# Substitutions in a nanobody directed at a YgiT-type zinc finger protein

The target was a YgiT-type zinc finger domain-containing protein.

Target sequence: MLCMECGSTAEKGFTTDVTDLGNCLVIVRNVPCYKCTECNEIIYTADVVEHLEKIVESAKKMMQEISIIDYSKVAA

Starting nanobody, numbered sequentially along the chain: QLQLVESGGGLVQAGGSMRLSCAASGTYRIAAFGWHRQAPGKQRELVAKIKYGGTSYDDSVKGRFTISRDNTKNTVYLQMNSLKVEDTAVYYCAAPLPDDGDKFYWGQGTQVTVSS

This is the structural model for those sequences.
């Protein structure tokens, strides 16, 4: 995958995605990604973005101050 | 196949505003969009980017240009305010290939001309 920021190659990996909704902090671990080898930019595929958005939206509805979720354990 | 079609370019006076649109069609879902521009005699440069987690801008357009994406995520926009003659260029929409690939998809471009 090409990095939009610098045009270098990004390689497959995993990252922790943090979303601060103000009243809730959602931490999603083990998110599949591409990481740019030169500038370290994190890039998600469209499928991962869609799933990640659903995870975050579901966590928002649980009304907890902090949620820690493993991406690999959430049904797609 | 992914197809990107830009629209909204034209002639505008310095200090004016213009909104560019980029419509995406095809079988791929798109994770990120970029607006690039190429002025006469210059290399194509990234102007604005939108992806999961936010937007980013070239320093030359910060505070004047805004990239956004509609609710269906099939159309991306570039709102250009306080336009300068230096903004004159062909503006291109780009998207990276989904998942695995070593290239971007490009639109055909739309001309923006800013007159003094």
């Amino acid at each position: 995958m090409l990095c939009m920021e610098c045009g270098s190659t990004a390689e497959k990996g995993f990252t922790t995605d943090v979303t601060d909704l103000g009243n809730c902090l959602v931490i999603v671990r083990n998110v599949p990604c591409y990481k740019c080898t030169e500038c370290n930019e994190i890039i998600y595929t469209a499928d991962v973005v869609e799933h990640l958005e659903k995870i975050v939206e579901s966590a928002k509805k649980m009304m907890q101050e902090i949620s820690i979720i493993d991406y690999s354990k959430v049904a797609a | 196949q992914l197809q990107l079609v830009e629209s909204g370019g034209g002639l505008v006076q310095a200090g004016g505003s213009m909104r560019l649109s980029c419509a995406a069609s095809g079988t791929y879902r798109i994770a990120a969009f970029g607006w690039h521009r190429q002025a006469p005699g210059k290399q194509r440069e990234l102007v604005a980017k939108i992806k999961y987690g936010g937007t980013s801008y070239d320093d030359s357009v910060k505070g004047r240009f805004t990239i956004s994406r509609d609710n269906t995520k099939n159309t991306v926009y570039l709102q250009m305010n306080s336009l300068k003659v230096e903004d004159t260029a062909v503006y291109y929409c780009a998207a990276p290939l989904p998942d695995d690939g070593d290239k971007f998809y490009w639109g055909q471009g739309t001309q923006v001309t800013v007159s003094s």

All structures and binding outcomes described here were computed, and none was measured experimentally.

Round 1. Introducing Lys49Thr into the binder's CDR2 increased its predicted affinity. The lysine had rested against target Met4 and formed salt bridges with target Glu5 and Glu41. Threonine gave up both bridges but kept the Met4 contact and hydrogen-bonded to Glu5. Binder Leu46 and Ser56 also reached target Glu5, and binder Asp102 gained a hydrogen bond to the target Met1 backbone, although binder Lys51 lost one to the target Ile42 backbone. The shorter side chain may have let its neighbours settle closer. Thr49 was carried forward.

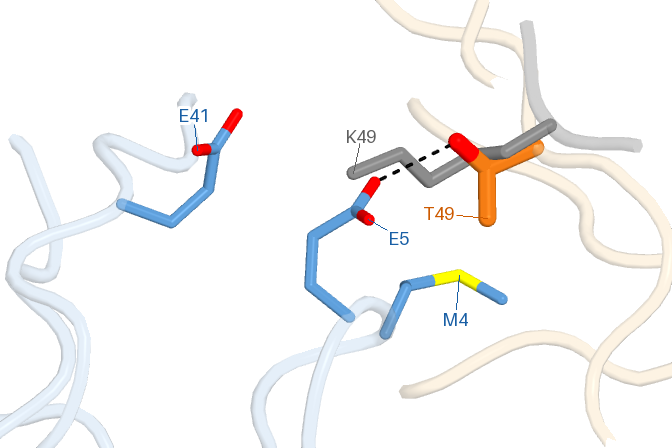
Lys49Thr with target Met4, Glu5 and Glu41, showing the old side chain in gray, the new one in orange and target residues in blue. Here and below, any dashes link polar atoms that lie close in one sampled model; the text follows the consensus of the predictions, so the two can differ.

Round 2. With Pro98Lys in CDR3, predicted binding came out far weaker than for the best design so far. The proline had lain against target Met1 and Tyr34, whereas the lysine variant could not be placed reliably on the target. Proline's ring may have both stiffened the loop and supplied a compact nonpolar surface.

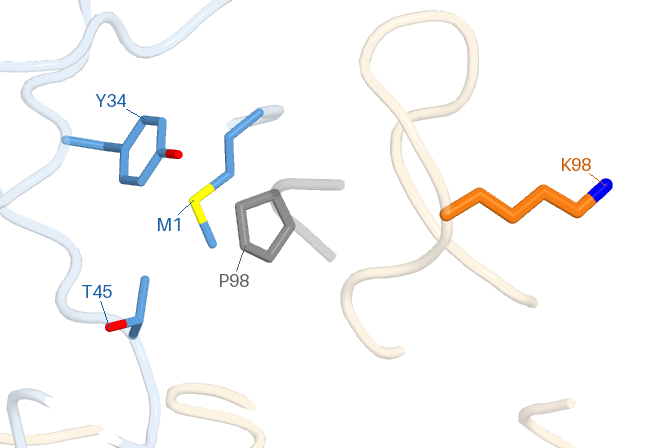
Pro98Lys laid onto the earlier design's pose, with target Met1, Tyr34 and Thr45.

Round 3. For Thr49Glu in CDR2, the prediction was that binding deteriorated sharply. Threonine had touched target Met4 and hydrogen-bonded to target Glu5, and no dependable complex emerged with glutamate. A longer, negatively charged side chain was probably ill suited to a site near target Glu5 and Glu41.

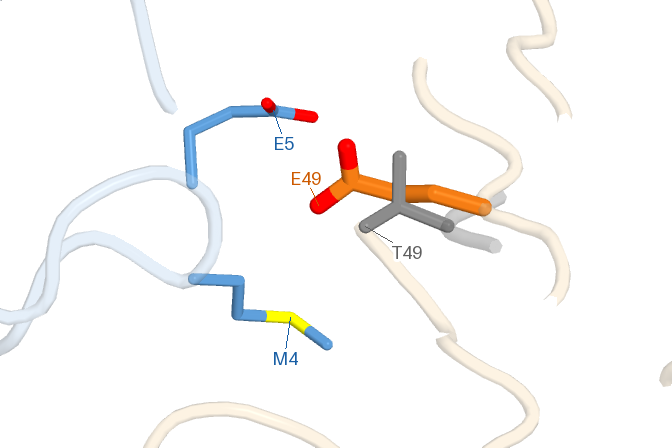
Thr49Glu with target Met4 and Glu5.

Round 4. The binder bearing Phe104Ile in CDR3 was predicted to engage the target less tightly than the best design so far. The ring had spanned target Leu2, Cys3, Met4 and Gly7, but isoleucine reached only Leu2 and Met4. Binder Ala31 and Thr49 also lost contact with target Thr45 and Met4, respectively, and binder Asp102 lost its hydrogen bond to target Met1. The smaller, branched side chain apparently could not replace a broad aromatic face.

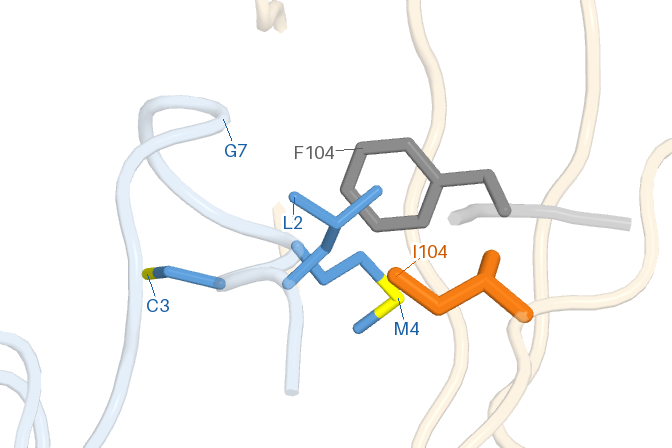
Phe104Ile with target Leu2, Cys3, Met4 and Gly7.

Round 5. Introducing Asp102Leu into CDR3 greatly decreased predicted affinity. Aspartate had hydrogen-bonded to the backbone of target Met1 and leaned on target Leu2. The variant's position on the target was uncertain, perhaps because a leucine side chain, though similar in size, cannot form that bond.

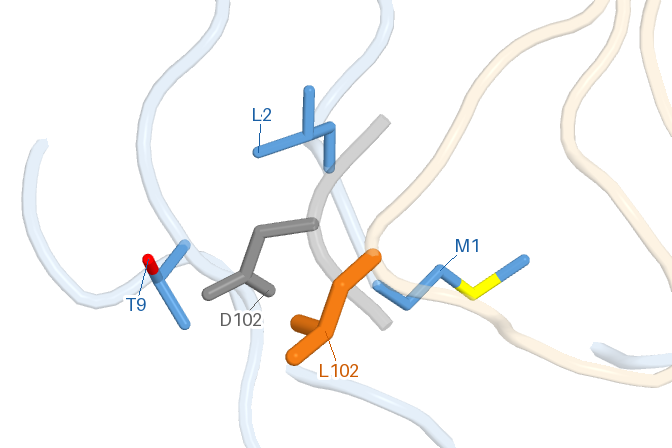
Asp102Leu laid onto the earlier design's pose, with target Met1, Leu2 and Thr9.

Round 6. With Thr49Val in CDR2, computed binding came out about equal to that of the best design so far. Valine kept the contact with target Met4 and touched target Glu5 without hydrogen-bonding to it, while binder Pro98 gained a contact with target Thr45. Because valine and threonine have nearly the same shape, and both fared better than lysine or glutamate, compactness seemed to matter more than the hydroxyl. Thr49 was retained.

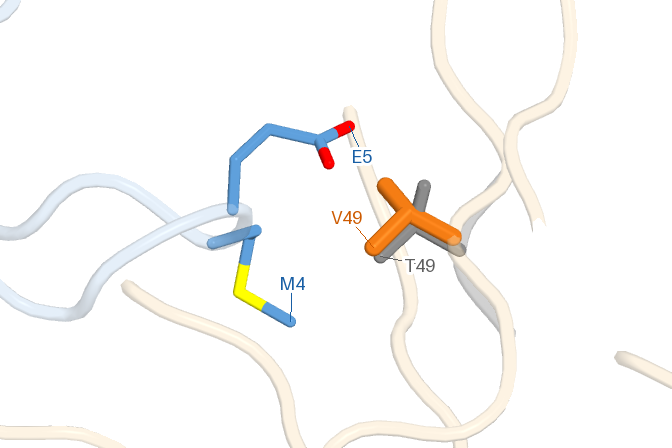
Thr49Val with target Met4 and Glu5.

Round 7. For Lys103Glu in CDR3, the prediction was that binding held steady. Either side chain only grazed target Leu2, which may explain why reversing the charge was tolerated. Target Met1 lost its contact with binder Pro98 and its hydrogen bond to binder Asp102 at no evident cost. Lys103 was retained.

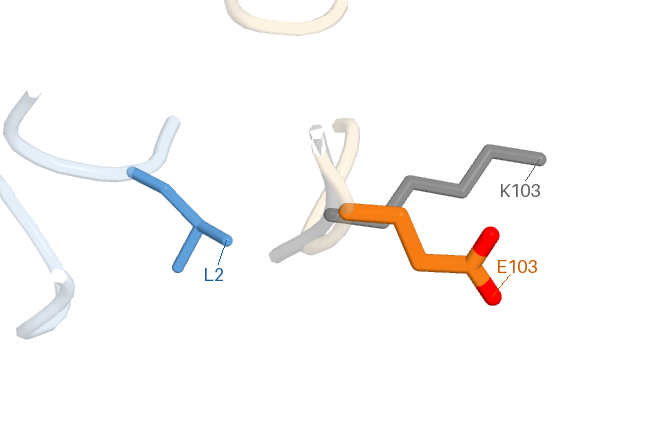
Lys103Glu with target Leu2.

Round 8. The binder bearing Ala31Tyr in CDR1 was predicted to engage the target far less tightly than the best design so far. Alanine's methyl group had fitted against target Thr45 and Ala46, where a loop enters a helix. Tyrosine yielded no well-defined complex, suggesting that there was too little room for its ring.

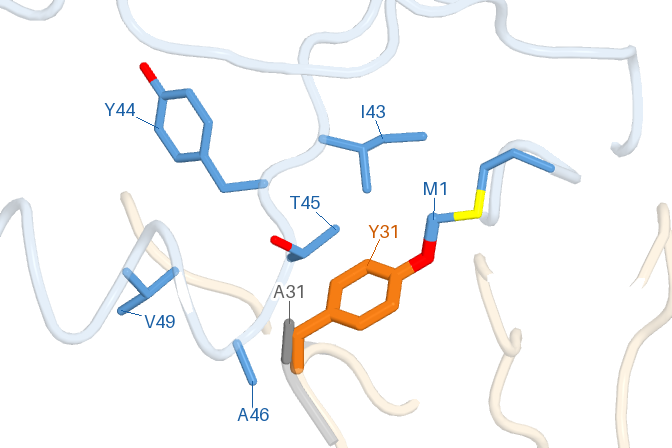
Ala31Tyr with target Met1, Ile43, Tyr44, Thr45, Ala46 and Val49.

Round 9. Introducing Pro96Val into CDR3 increased predicted affinity. Proline had contacted target Met4, whereas valine lay against target Met1 and Leu2. Binder Ala94 took up contact with target Met4, and binder Lys51 regained its hydrogen bond to the target Ile42 backbone. Binder Ala31 shifted from target Thr45 and Ala46 to target Met1, which binder Pro98 no longer touched. Removing proline's backbone constraint may have allowed a better fit around the target's nonpolar N-terminal residues. Val96 was carried forward with Thr49.

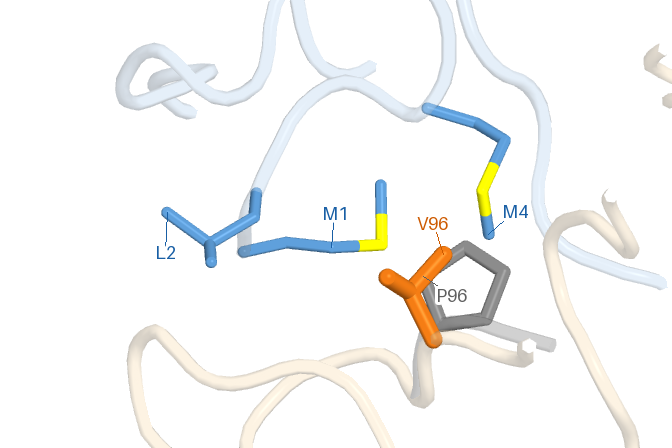
Pro96Val with target Met1, Leu2 and Met4.

Round 10. With Tyr52Ser in CDR2, modelled binding came out much weaker than for the best design so far. The tyrosine had covered target Tyr44 and Val49, and the serine variant found no convincing placement. Serine kept a hydroxyl but probably offered too little surface for this hydrophobic patch.

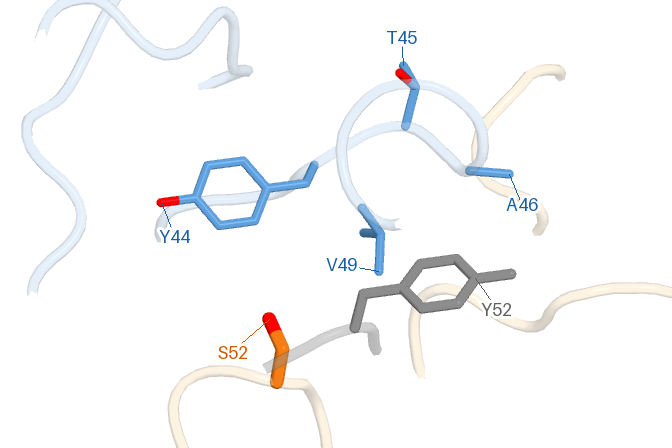
Tyr52Ser with target Tyr44, Thr45, Ala46 and Val49.

Round 11. For Phe104Leu in CDR3, the prediction was that binding deteriorated severely. Phenylalanine had again lain across target Leu2, Cys3, Met4 and Gly7, but leucine left the binding geometry unresolved. Together with the isoleucine result, this suggested that the site needed the flat ring as well as hydrophobicity.

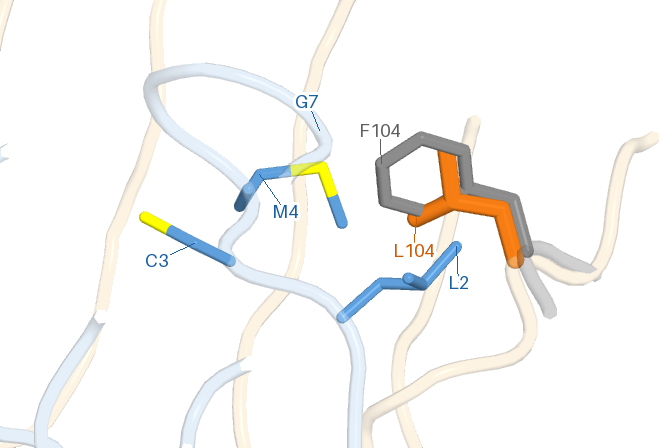
Phe104Leu laid onto the earlier design's pose, with target Leu2, Cys3, Met4 and Gly7.

Round 12. The binder bearing Lys51Tyr in CDR2 was predicted to engage the target much less tightly than the best design so far. Lysine had met a target strand through a salt bridge with Glu41, a hydrogen bond to the Ile42 backbone and contact with Ile43. The variant gave no trustworthy complex, plausibly because a rigid, neutral ring could not reproduce that combination.

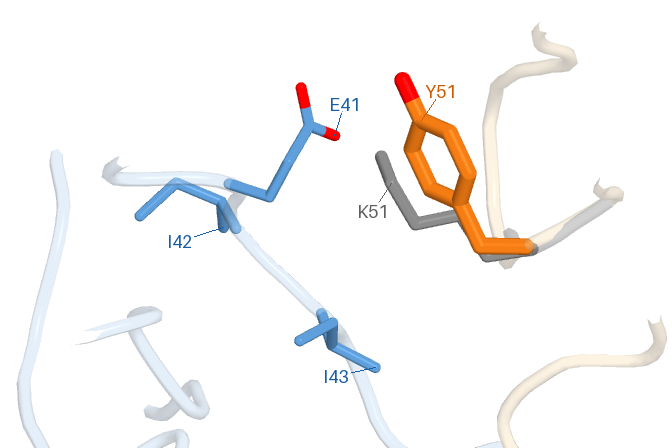
Lys51Tyr laid onto the earlier design's pose, with target Glu41, Ile42 and Ile43.

Round 13. Introducing Tyr52Val into CDR2 sharply decreased predicted affinity. Tyrosine's contacts with target Tyr44 and Val49 gave way to an uncertain arrangement of the chains. Valine is nonpolar, but it presumably lacked the reach and breadth of the ring.

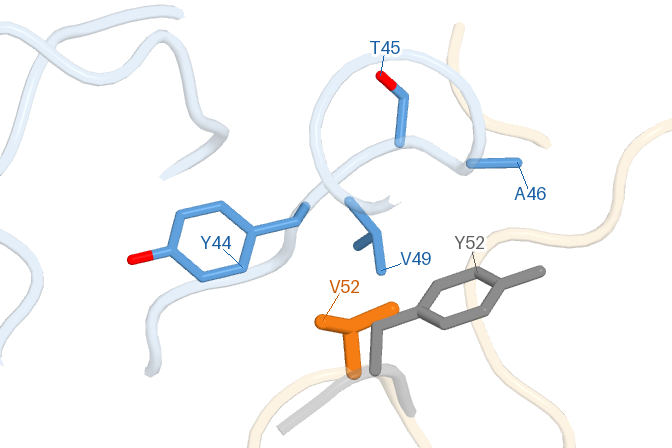
Tyr52Val laid onto the earlier design's pose, with target Tyr44, Thr45, Ala46 and Val49.

Round 14. With Tyr52Met, predicted binding came out far weaker than for the best design so far. Even this long, flexible hydrophobic residue produced no reliable placement. Taken with serine and valine, it pointed to a preference for tyrosine's aromatic shape against target Tyr44 and Val49, although the role of its hydroxyl was not isolated.

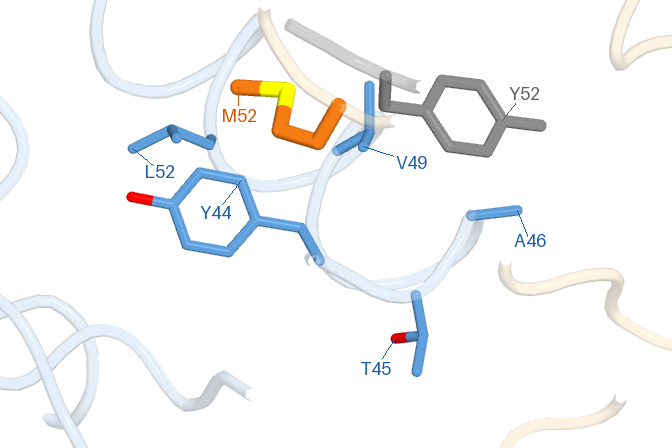
Tyr52Met with target Tyr44, Thr45, Ala46, Val49 and Leu52.

Round 15. For Lys51Leu in CDR2, the prediction was that binding deteriorated greatly. The complex could not be modelled with confidence. Leucine might have suited target Ile43, but it could form neither lysine's salt bridge with target Glu41 nor its hydrogen bond to target Ile42. As with tyrosine, loss of the charged amine was a likely cause.

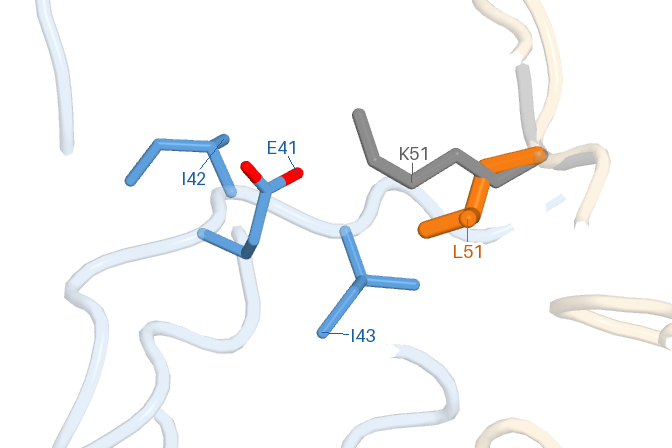
Lys51Leu laid onto the earlier design's pose, with target Glu41, Ile42 and Ile43.

Round 16. The binder bearing Ala94Tyr in CDR3 was predicted to engage the target far less tightly than the best design so far. Alanine had sat against target Met4, and the variant had no clear binding mode. The bulky ring may have crowded out the methionine.

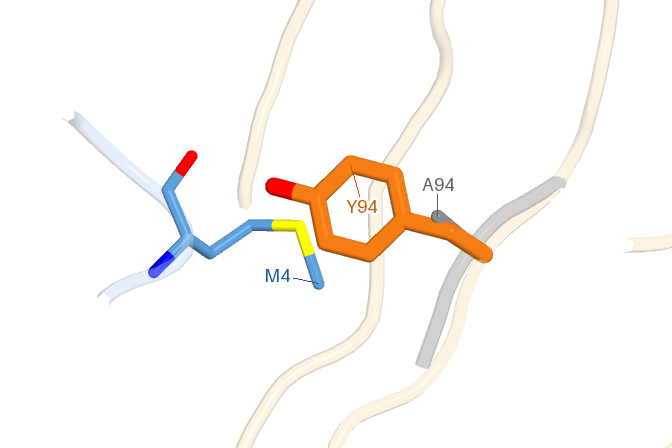
Ala94Tyr laid onto the earlier design's pose, with target Met4.

Round 17. Introducing Phe33Met into CDR1 greatly decreased computed affinity. Both side chains made only marginal contact with target Met4, so the local contacts did not explain the result. Binder Arg29 lost its salt bridge with target Glu50, hinting that the phenylalanine helped to position CDR1.

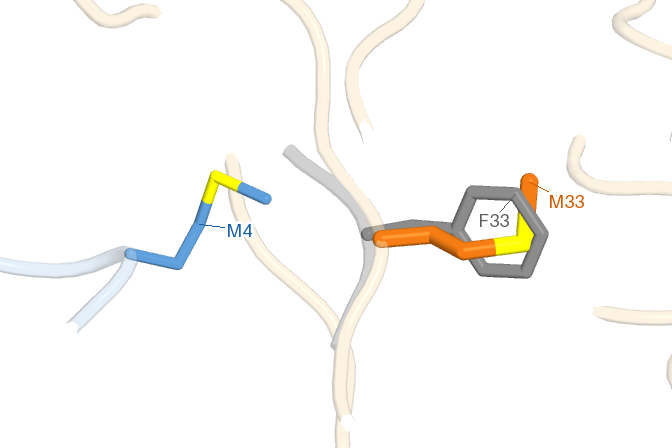
Phe33Met with target Met4.

Round 18. With Gly53Ile in CDR2, predicted binding came out stronger than for the best design so far. Glycine had made no consistent contact, whereas isoleucine settled against target Tyr44 and Val49. Binder Lys51 also gained close contact with its salt-bridge partner, target Glu41. Fuller coverage of the hydrophobic patch probably accounted for the gain, and Ile53 was kept.

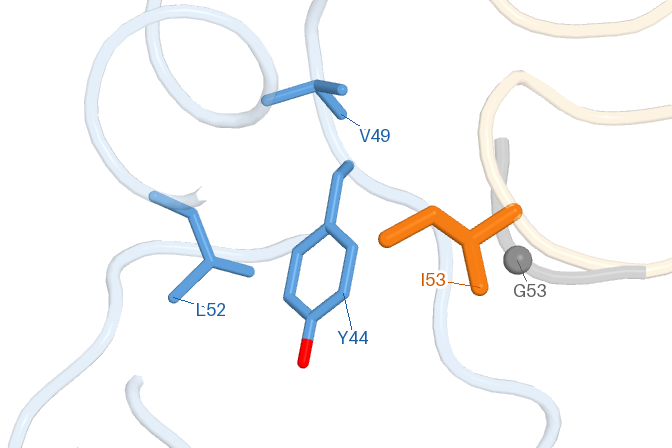
Gly53Ile with target Tyr44, Val49 and Leu52.

The best design overall combined Lys49Thr, Pro96Val and Gly53Ile. Its interface was modelled with confidence, and its predicted binding ranked far above that of the starting nanobody.

Final sequence: QLQLVESGGGLVQAGGSMRLSCAASGTYRIAAFGWHRQAPGKQRELVATIKYIGTSYDDSVKGRFTISRDNTKNTVYLQMNSLKVEDTAVYYCAAVLPDDGDKFYWGQGTQVTVSS

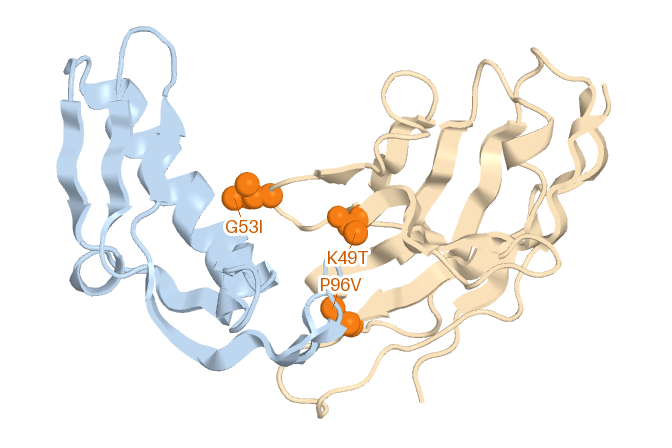
The final complex, with the target in pale blue, the binder in pale orange and side chains that differ from the start as orange spheres.

At the target's N-terminus, the predictions favored an aromatic binder Phe104 across target Leu2, Cys3, Met4 and Gly7, and a nonpolar binder Val96 against target Met1 and Leu2. They also favored a compact threonine or valine at binder position 49 beside target Met4, and a polar binder Asp102 by the target Met1 backbone. The hydrophobic patch from target Tyr44 to Val49 was best served by binder Tyr52 and Ile53. Positive charges met the target's acidic groups, with binder Lys51 at target Glu41 and binder Arg29, which was never varied, at target Asp47 and Glu50.

The predictions disfavored bulky rings in place of binder Ala31 or Ala94, long charged side chains at binder positions 49 and 98, loss of the charge at binder Lys51, and non-aromatic replacements for binder Phe33, Tyr52 or Phe104.